# Reading a minibinder's interface with lambda protein D

The target is bacteriophage lambda head decoration protein D, from Alphaproteobacteria.

Target sequence: MTAKVGNERTTDAQMVAIGTGREGEDFKPLLAGDDYETVAASQANQVLGATGASGDLLAALTIVPATTSPGAVSIKDGDGAAITLFAGGADSVGSLIPFAVALGIKSTGGAWKVTTGANVSVIAAGEFS

Starting binder sequence: SNMTPEEEVKAYLNHFKFVKGNMEQIIQNAEDGKKETAAAAGPGDKKAADNIELLEQLQEALRRWKAETQGKIEILKELLKEVQAQQ

Structure prediction before any mutation:
């Protein structure tokens, strides 16, 4: 008996979780719009997009720890309250494998903004203005 | 890699358990935020209503992805049993 996980093997299952799509052959293109934007570590309220606006889609956010003790990651809808997507802290991750938070939400208050702590960066996927 | 097959499967299992737990934390944080927003809002506060709707949409998306992640966890648990049955 053979089990498949993700797109080929168990070692690839985590990569499928971060939005590797498939197209006609078992896998699609990424599901999360056409825009990707990287936010470096230790950034405060970085706007996604050139200017950003209400109605922008934040489809997913891939969190990329650089150590096992990264800082937090949060987002804001415009000037709204911070929404923490990863708390961070000492030994808060067991490995440096990037992991995604699936969101699929449109802003109502303004641009999407991302805040990253030390030793953690993110890749935001969506449709940003 | 120098990992045995068992060690590799356990690493992925631990990773997806972490991912599931992080989603649960976000869902709970969003619930707390909705309650705080509702408690502070006056009648007709559109900004508060929009924020609550956003957090509800976030929770719904994460509940769906949590269920998918749980499915991956179950598959890895079965694979671990198969790997452990090998000598």
């Amino acid at each position: 008996m053979t089990a498949k996980v993700g797109n080929e093997r168990t070692t690839d299952a985590q990569m499928v979780a971060i939005g590797t799509g498939r197209e006609g052959e078992d896998f699609k293109p990424l599901l999360a719009g056409d825009d990707y934007e990287t936010v470096a570590a230790s950034q405060a309220n970085q706007v996604l997009g050139a200017t950003g606006a209400s109605g922008d889609l934040l489809a997913a956010l891939t969190i990329v720890p650089a150590t096992t003790s990264p800082g937090a990651v949060s987002i804001k809808d415009g000037d709204g309250a911070a929404i923490t997507l990863f708390a961070g802290g000492a030994d808060s991750v067991g490995s440096l494998i990037p992991f995604a938070v699936a969101l699929g939400i449109k802003s109502t208050g303004g641009a999407w903004k991302v805040t990253t702590g030390a030793n953690v960066s993110v890749i935001a996927a969506g449709e940003f203005s | 890699s120098n990992m045995t097959p068992e060690e590799e499967v356990k690493a992925y299992l631990n990773h997806f358990k972490f991912v599931k737990g992080n989603m649960e934390q976000i869902i709970q944080n969003a619930e707390d935020g909705k309650k705080e927003t509702a408690a502070a809002a006056g009648p007709g506060d559109k900004k508060a209503a929009d924020n609550i709707e956003l957090l509800e949409q976030l929770q719904e998306a994460l509940r769906r992805w949590k269920a998918e992640t749980q499915g991956k966890i179950e598959i890895l648990k079965e694979l671990l049993k198969e790997v452990q049955a090998q000598q």

All structures and effects on binding described here come from a computer model and its scoring of the interface, not from measurement.

## Both helices and the edges of the interface

What does G33L+L62S do to the starting design? Binder Gly33, in helix 1, has no lasting contact with the target, while Leu62, in helix 2, only grazes target Val101 and Ala102. The variant ranks far lower, so the starting design remains the current lead. The model cannot place the variant reliably. Added bulk at position 33 or lost hydrophobic packing at 62 could be responsible, but the two cannot be separated.

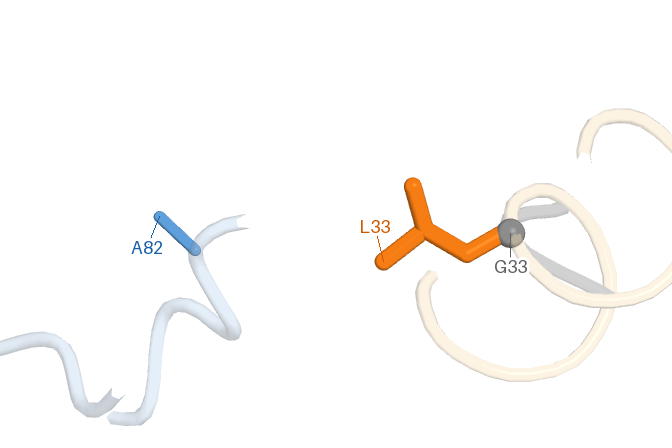
G33L is overlaid on the earlier pose near target Ala82, with the old side chain gray, the new one orange and the target's residues blue. Only one of the repeated predictions is pictured each time, with dashes for its possible hydrogen bonds; the text goes by what most predictions agree on, which may be fewer bonds.

Is there room for A11L, which enlarges a helix 1 alanine that has no regular partner on the target? This replacement is predicted to destabilize the complex severely. No dependable binding arrangement emerges, so contacts cannot explain the loss, though the position may need a small side chain to let the helix settle.

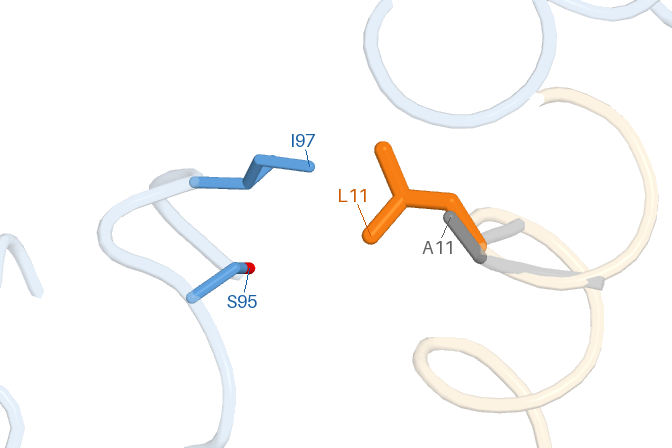
A11L is superimposed on the earlier pose beside target Ser95 and Ile97.

How does helix 1 respond to Y12R+I26Y? Binder Tyr12 rests against target Thr10, Thr11 and Gln14 and hydrogen-bonds to the Thr11 backbone, while binder Ile26 lies against target Leu85 and Val101. By the score, the pair is far inferior to the current lead, and the binder's placement becomes uncertain. Arginine trades a flat ring for a flexible, charged chain, and tyrosine may crowd a hydrophobic spot that accommodates isoleucine. Either could account for the result.

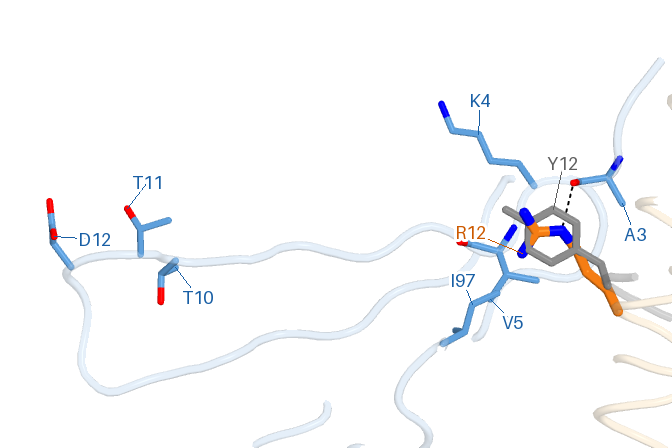
Y12R is shown among target residues including Thr10, Thr11, Asp12 and Ile97.

Does shape matter when size stays the same, as in L58I? Binder Leu58, in helix 2, lightly brushes target Ile83, Leu103 and Ile105. The variant ranks much lower and has no well-defined position on the target. Isoleucine branches closer to the backbone and favors helices less than leucine does, which this particular sequence may be unable to absorb.

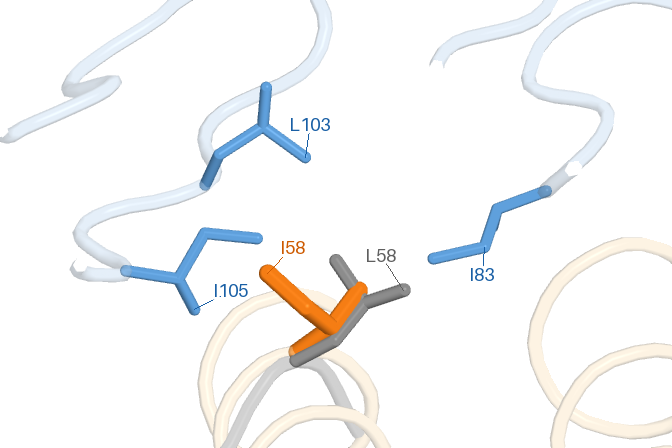
L58I is laid onto the earlier pose with target Ile83, Leu103 and Ile105.

What follows from F16W+V19E in helix 1, where binder Phe16 touches target Ala17 and binder Val19 touches target Phe99? The prediction is a strongly destabilized complex, with no trustworthy geometry to inspect. Burying a charged glutamate against a phenyl ring is a plausible cost, although the larger tryptophan may also contribute.

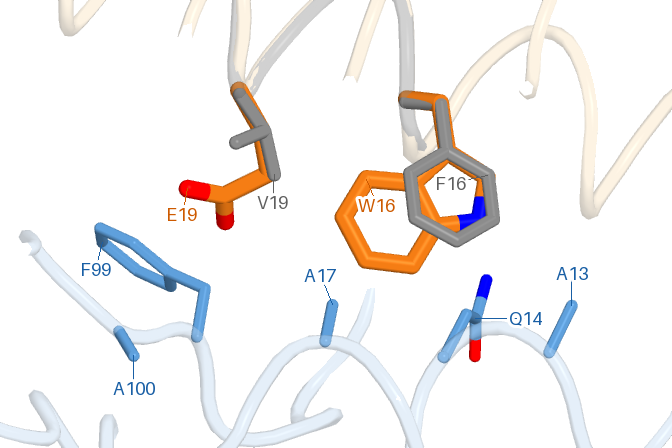
F16W+V19E is overlaid on the earlier pose near target Gln14, Ala17, Phe99 and Ala100.

## Helix 1 beside target Phe86

How does F18E fare, given that binder Phe18 nestles against target Phe86, Val93 and Phe99? It ranks far below the current lead, which is still the starting design, and the model no longer settles on a bound arrangement. These target side chains are nonpolar, so glutamate would probably give up its surrounding water without gaining a partner for its charge.

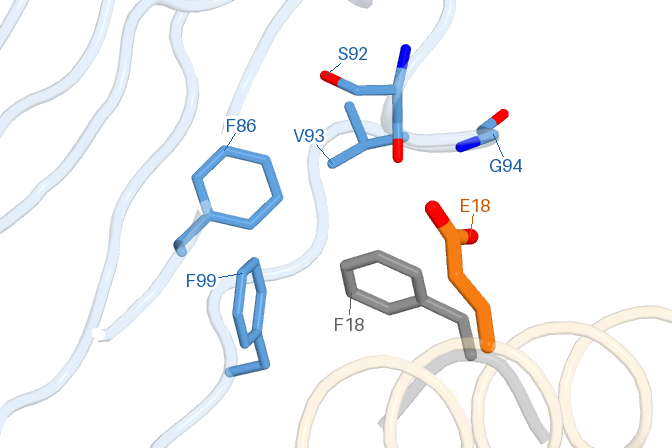
F18E is set on the earlier pose beside target Phe86, Val93 and Phe99.

What about N22Y, one helical turn along? Binder Asn22 hydrogen-bonds to the backbone of target Leu85 and leans on target Phe86. Tyrosine is greatly inferior by the score, and its contacts cannot be assigned with confidence. Its hydroxyl can form hydrogen bonds, but it likely reaches too far to stand in for asparagine's short amide.

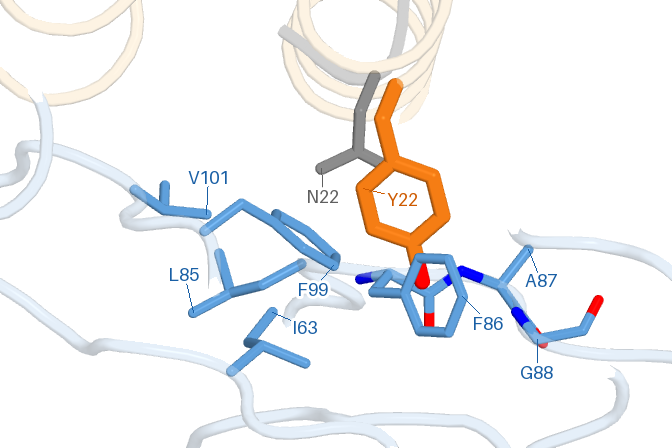
N22Y is superimposed on the earlier pose near target Leu85, Phe86, Phe99 and Val101.

Would F18W suit the patch of target Phe86, Val93 and Phe99 that binder Phe18 covers? A large destabilization is predicted, again without a reliable structure of the complex. Being aromatic is evidently not enough. Together with the glutamate result, this suggests that the site selects for phenylalanine's size and shape as well as its nonpolar surface.

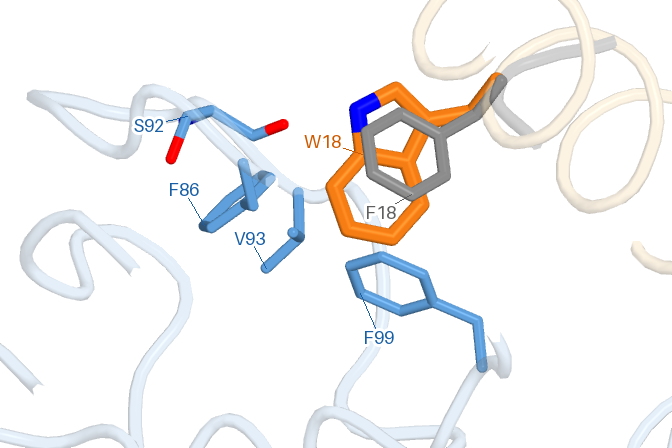
F18W is laid onto the earlier pose with target Phe86, Ser92, Val93 and Phe99.

Can N22I serve where binder Asn22 touches target Phe86 and bonds to the backbone of target Leu85? The variant ranks far lower, and how it would sit on the target is unresolved. Isoleucine is closer to asparagine in size than tyrosine is, but its side chain cannot hydrogen-bond. Both results at this position fit a need for a short polar group aimed at the target's backbone.

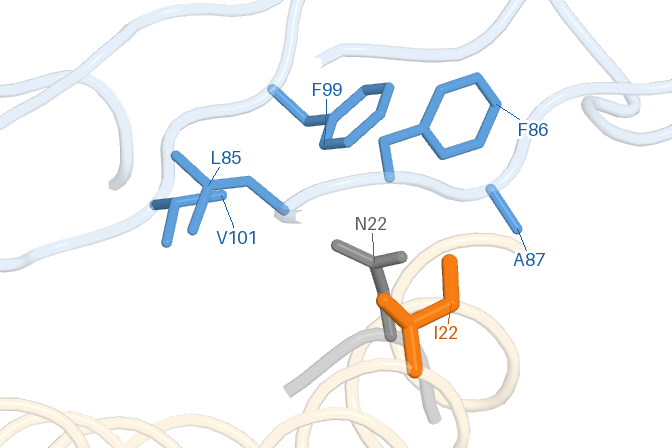
N22I is overlaid on the earlier pose beside target Leu85, Phe86 and Ala87.

## The periphery, toward the binder's ends

What happens when E8D shortens an acidic helix 1 side chain that has no persistent target contact? The ranking is essentially unchanged, and the replacement is not carried forward. The binder shifts in the model, but Asp8 finds no steady partner either. Keeping the charge at a position outside the interface probably changes little that matters.

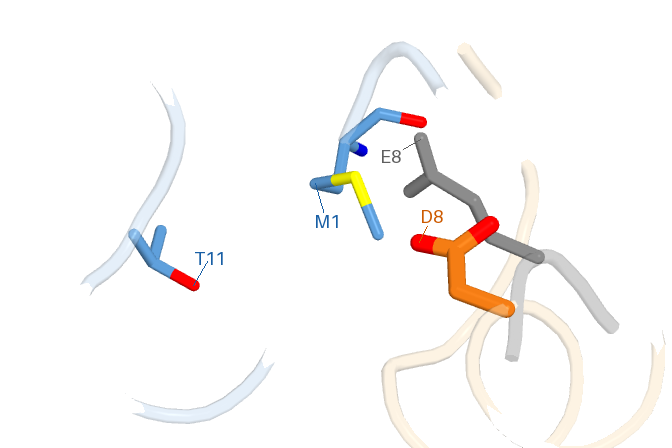
E8D is shown with target Met1 and Thr11.

And what of L76Q, at a helix 2 leucine that likewise makes no sustained contact with the target? This variant is far inferior by the score and cannot be placed with any certainty. Target contacts offer no explanation. Leu76 may help hold the binder's own helices together, a job for which polar glutamine would be poorly suited.

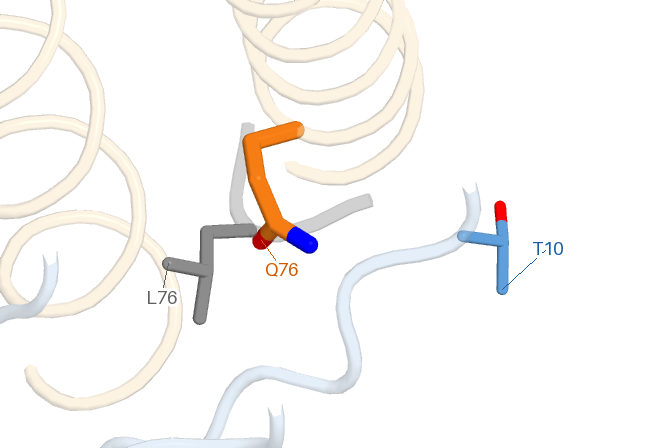
L76Q is shown with target Thr10.

## Against the target's strands

What does W65Q do in helix 2, where the bulky ring of binder Trp65 lies on target Ala102? It is predicted to stabilize the complex greatly, and the variant becomes the current lead. The binder repositions, with Gln65 still touching target Ala102 and now hydrogen-bonding to the backbone of both Ala100 and Ala102. A glutamine amide carries a donor and an acceptor, so it can pair with exposed backbone groups much as a neighboring strand would. That pairing likely explains the gain, perhaps helped by the removal of bulk.

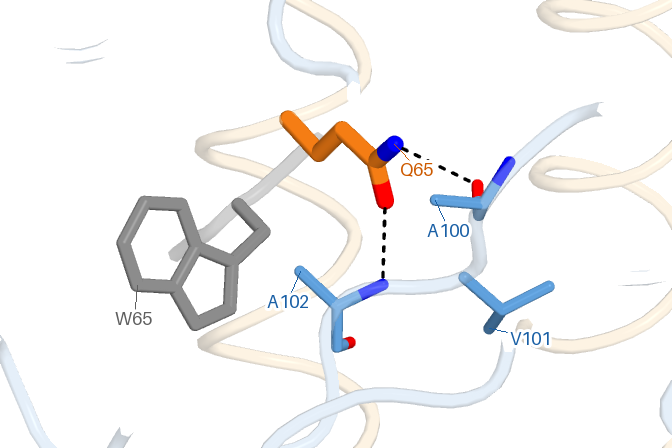
W65Q is shown alongside target Ala100, Val101 and Ala102.

With Gln65 in place, how does V19L affect the contact between binder Val19 and target Phe99? The variant ranks lower than the current lead. Leu19 still meets Phe99, but the binder moves: its Leu58 and Ala61 come away from target Leu103, and its Gln65 loses the bond to target Ala100. A longer side chain on helix 1 seems to disturb the seating of helix 2.

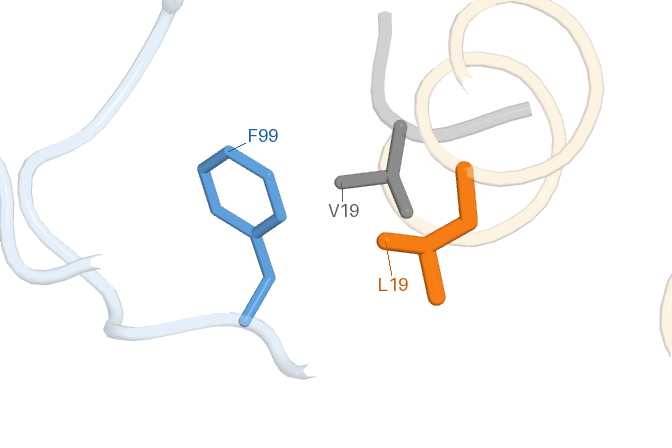
V19L is shown next to target Phe99.

What is the effect of L55V, which shortens a helix 2 leucine resting on target Ile83? By the score, it is much inferior. Val55 no longer keeps contact with the target, and binder Leu54 loses target Ile105. New contacts form from binder Leu58, Gln65 and Leu79 to target Ile83, Val101 and Met15, respectively, but evidently do not compensate. Valine probably lacks the reach this position needs.

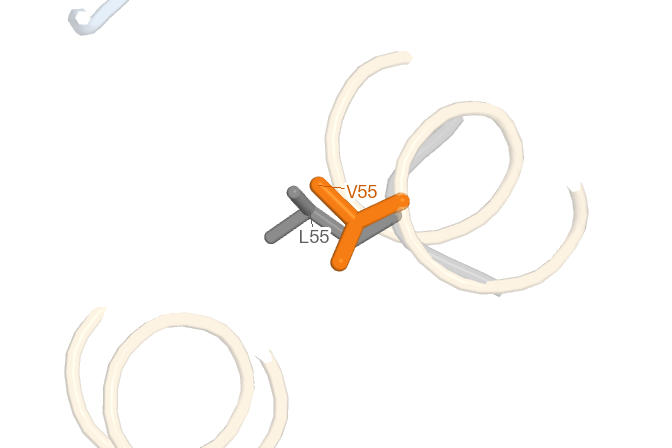
L55V is shown with the old binder laid onto the new pose and no target residue near enough to draw.

How does L55F compare, presenting a ring to target Ile83 in place of binder Leu55? It is predicted to destabilize the complex, though less severely than valine. Phe55 keeps the contact with Ile83, but binder Leu58 loses its packing against target Leu103. The ring may hold the next turn of helix away, leaving leucine the best fit of the three side chains.

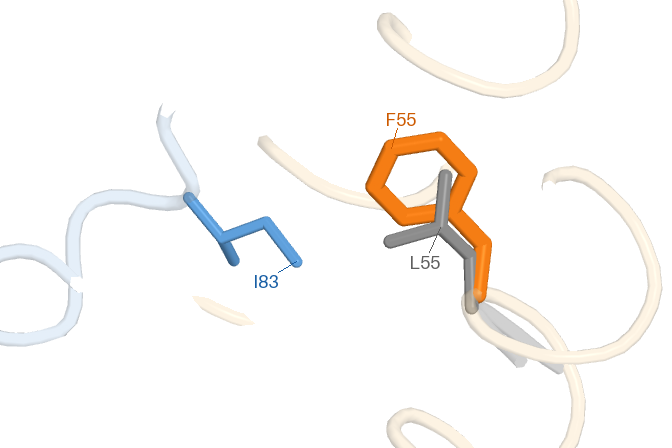
L55F is shown next to target Ile83.

## Along helix 2 and across to helix 1

Does K72Y make a difference farther along helix 2, where binder Lys72 just skims target Thr20 and Gly21? The variant ranks about level with the current lead and is not kept. The binder's position shifts, and Tyr72 forms no lasting target contact. An aromatic ring presumably adds little without a surface to settle on.

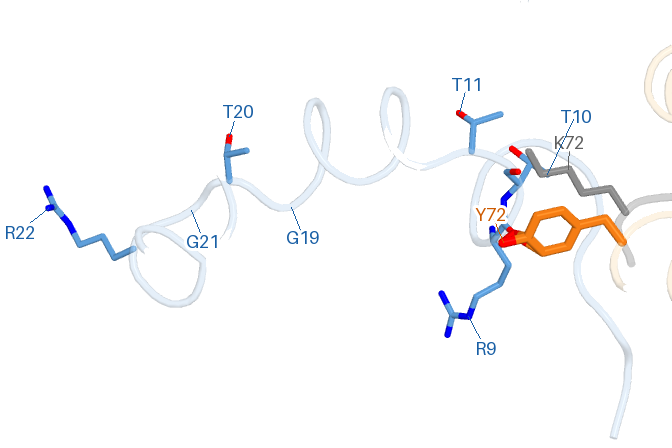
K72Y is shown among target residues including Arg9, Thr20, Gly21 and Arg22.

What comes of changing both helices with H15N+L58W? In the current lead, binder His15 contacts target Ile97, and binder Leu58 sits against target Leu103 and Ile105. The pair ranks far lower, and the model finds no convincing way to seat it. Tryptophan may be too large for the space at 58, or asparagine may cover Ile97 less well than a histidine ring. Neither replacement is tested alone.

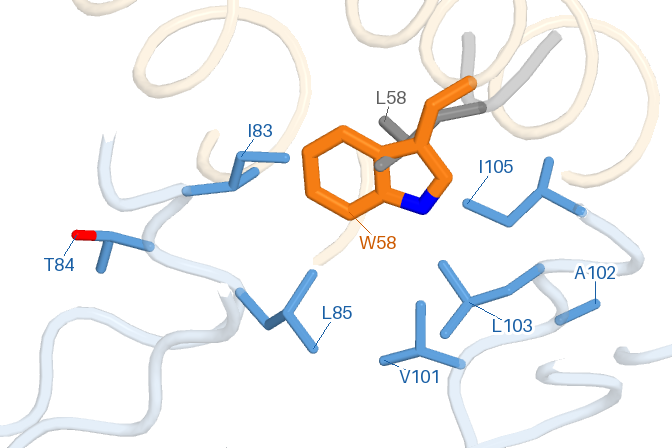
L58W is shown with target residues including Ile83, Leu85, Leu103 and Ile105.

Where does F18N+L62M land? Binder Phe18 covers target Phe86, Val93 and Phe99, whereas binder Leu62 makes only glancing contact with target Val101 and Ala102. The combination is inferior by the score. Asn18 is left with a faint touch on target Gly94, while Met62 packs against Val101. Elsewhere, binder Ile26 loses target Val101 and binder Leu58 loses target Leu103. Uncovering the aromatic patch is a likely cost, consistent with the other replacements at 18, but methionine's own effect is unknown.

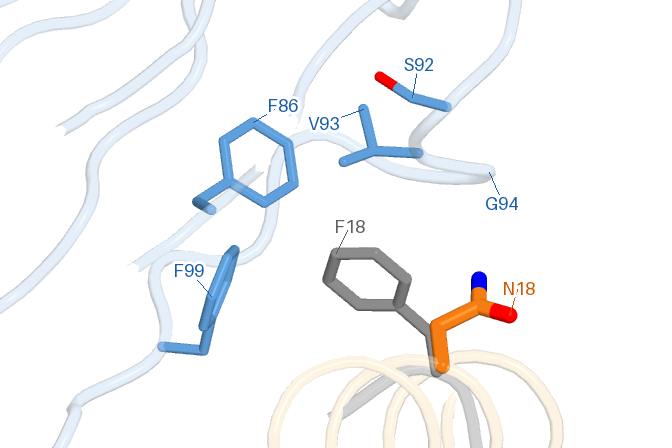
F18N is shown near target Phe86, Val93, Gly94 and Phe99.

How does helix 2 respond to N51F+L58I? Binder Asn51 has no consistent target partner, and binder Leu58 lies against target Leu103 and Ile105. The variant ranks higher and becomes the current lead. In a shifted pose, Phe51 reaches target Ala81 and Ile83, Ile58 contacts target Ile83, Leu103 and Ile105, and binder Leu54 also gains Ile83.

Fuller hydrophobic cover around Ile83 is the likely benefit. L58I alone ranks far lower in the starting design, so its effect may depend on Gln65, Phe51 or both, or it may be a cost that Phe51 outweighs. The gain can be credited only to the pair.

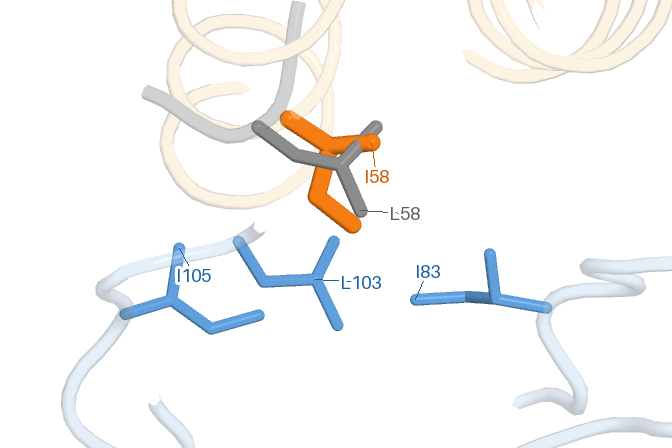
L58I is shown with target Ile83, Leu103 and Ile105.

## The interface as a whole

The best design of the series carries N51F+L58I+W65Q. It ranks far higher than the starting design, and its interface is predicted with confidence.

Final binder sequence: SNMTPEEEVKAYLNHFKFVKGNMEQIIQNAEDGKKETAAAAGPGDKKAADFIELLEQIQEALRRQKAETQGKIEILKELLKEVQAQQ

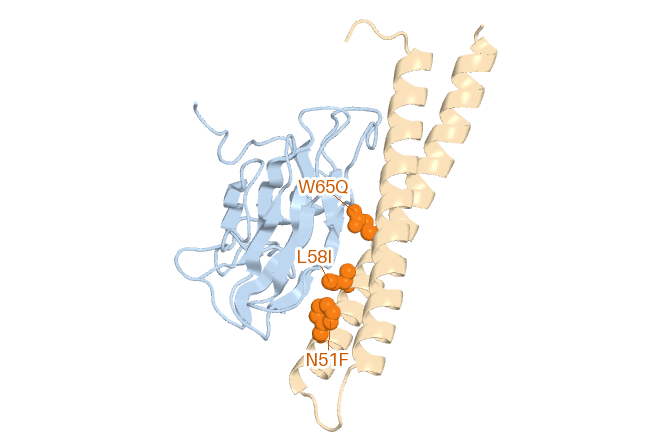
The whole final complex is shown with the target pale blue, the binder pale orange and the side chains that differ from the start as orange spheres.

The predictions favor a binder that covers the hydrophobic side chains of the target's strands and offers amides to their backbone. Binder Asn22 bonds to target Leu85, and binder Gln65 bonds to target Ala100 and Ala102. At both positions, the amide ranks far above the aromatic or aliphatic alternatives examined.

On helix 1, the favored arrangement puts phenylalanine at 18 against target Phe86, Val93 and Phe99, with a compact valine at 19. Binder His15 covers target Ile97, and binder Ile26 covers target Leu85 and Val101, though neither is varied alone. On helix 2, the predictions favor a hydrophobic cluster of Phe51, Leu54, Leu55 and Ile58 around target Ile83, extending to target Ala81, Leu103, Ile105 and Trp112. Binder Ala61 and Leu62 continue that surface over target Leu103 and Val101.

The predictions disfavor polar or charged residues facing the target's phenylalanines from position 18 and probably 19, larger side chains at either position, and a shorter or bulkier residue in place of Leu55. They also argue for keeping binder position 11 small and position 76 hydrophobic, even though neither steadily touches the target.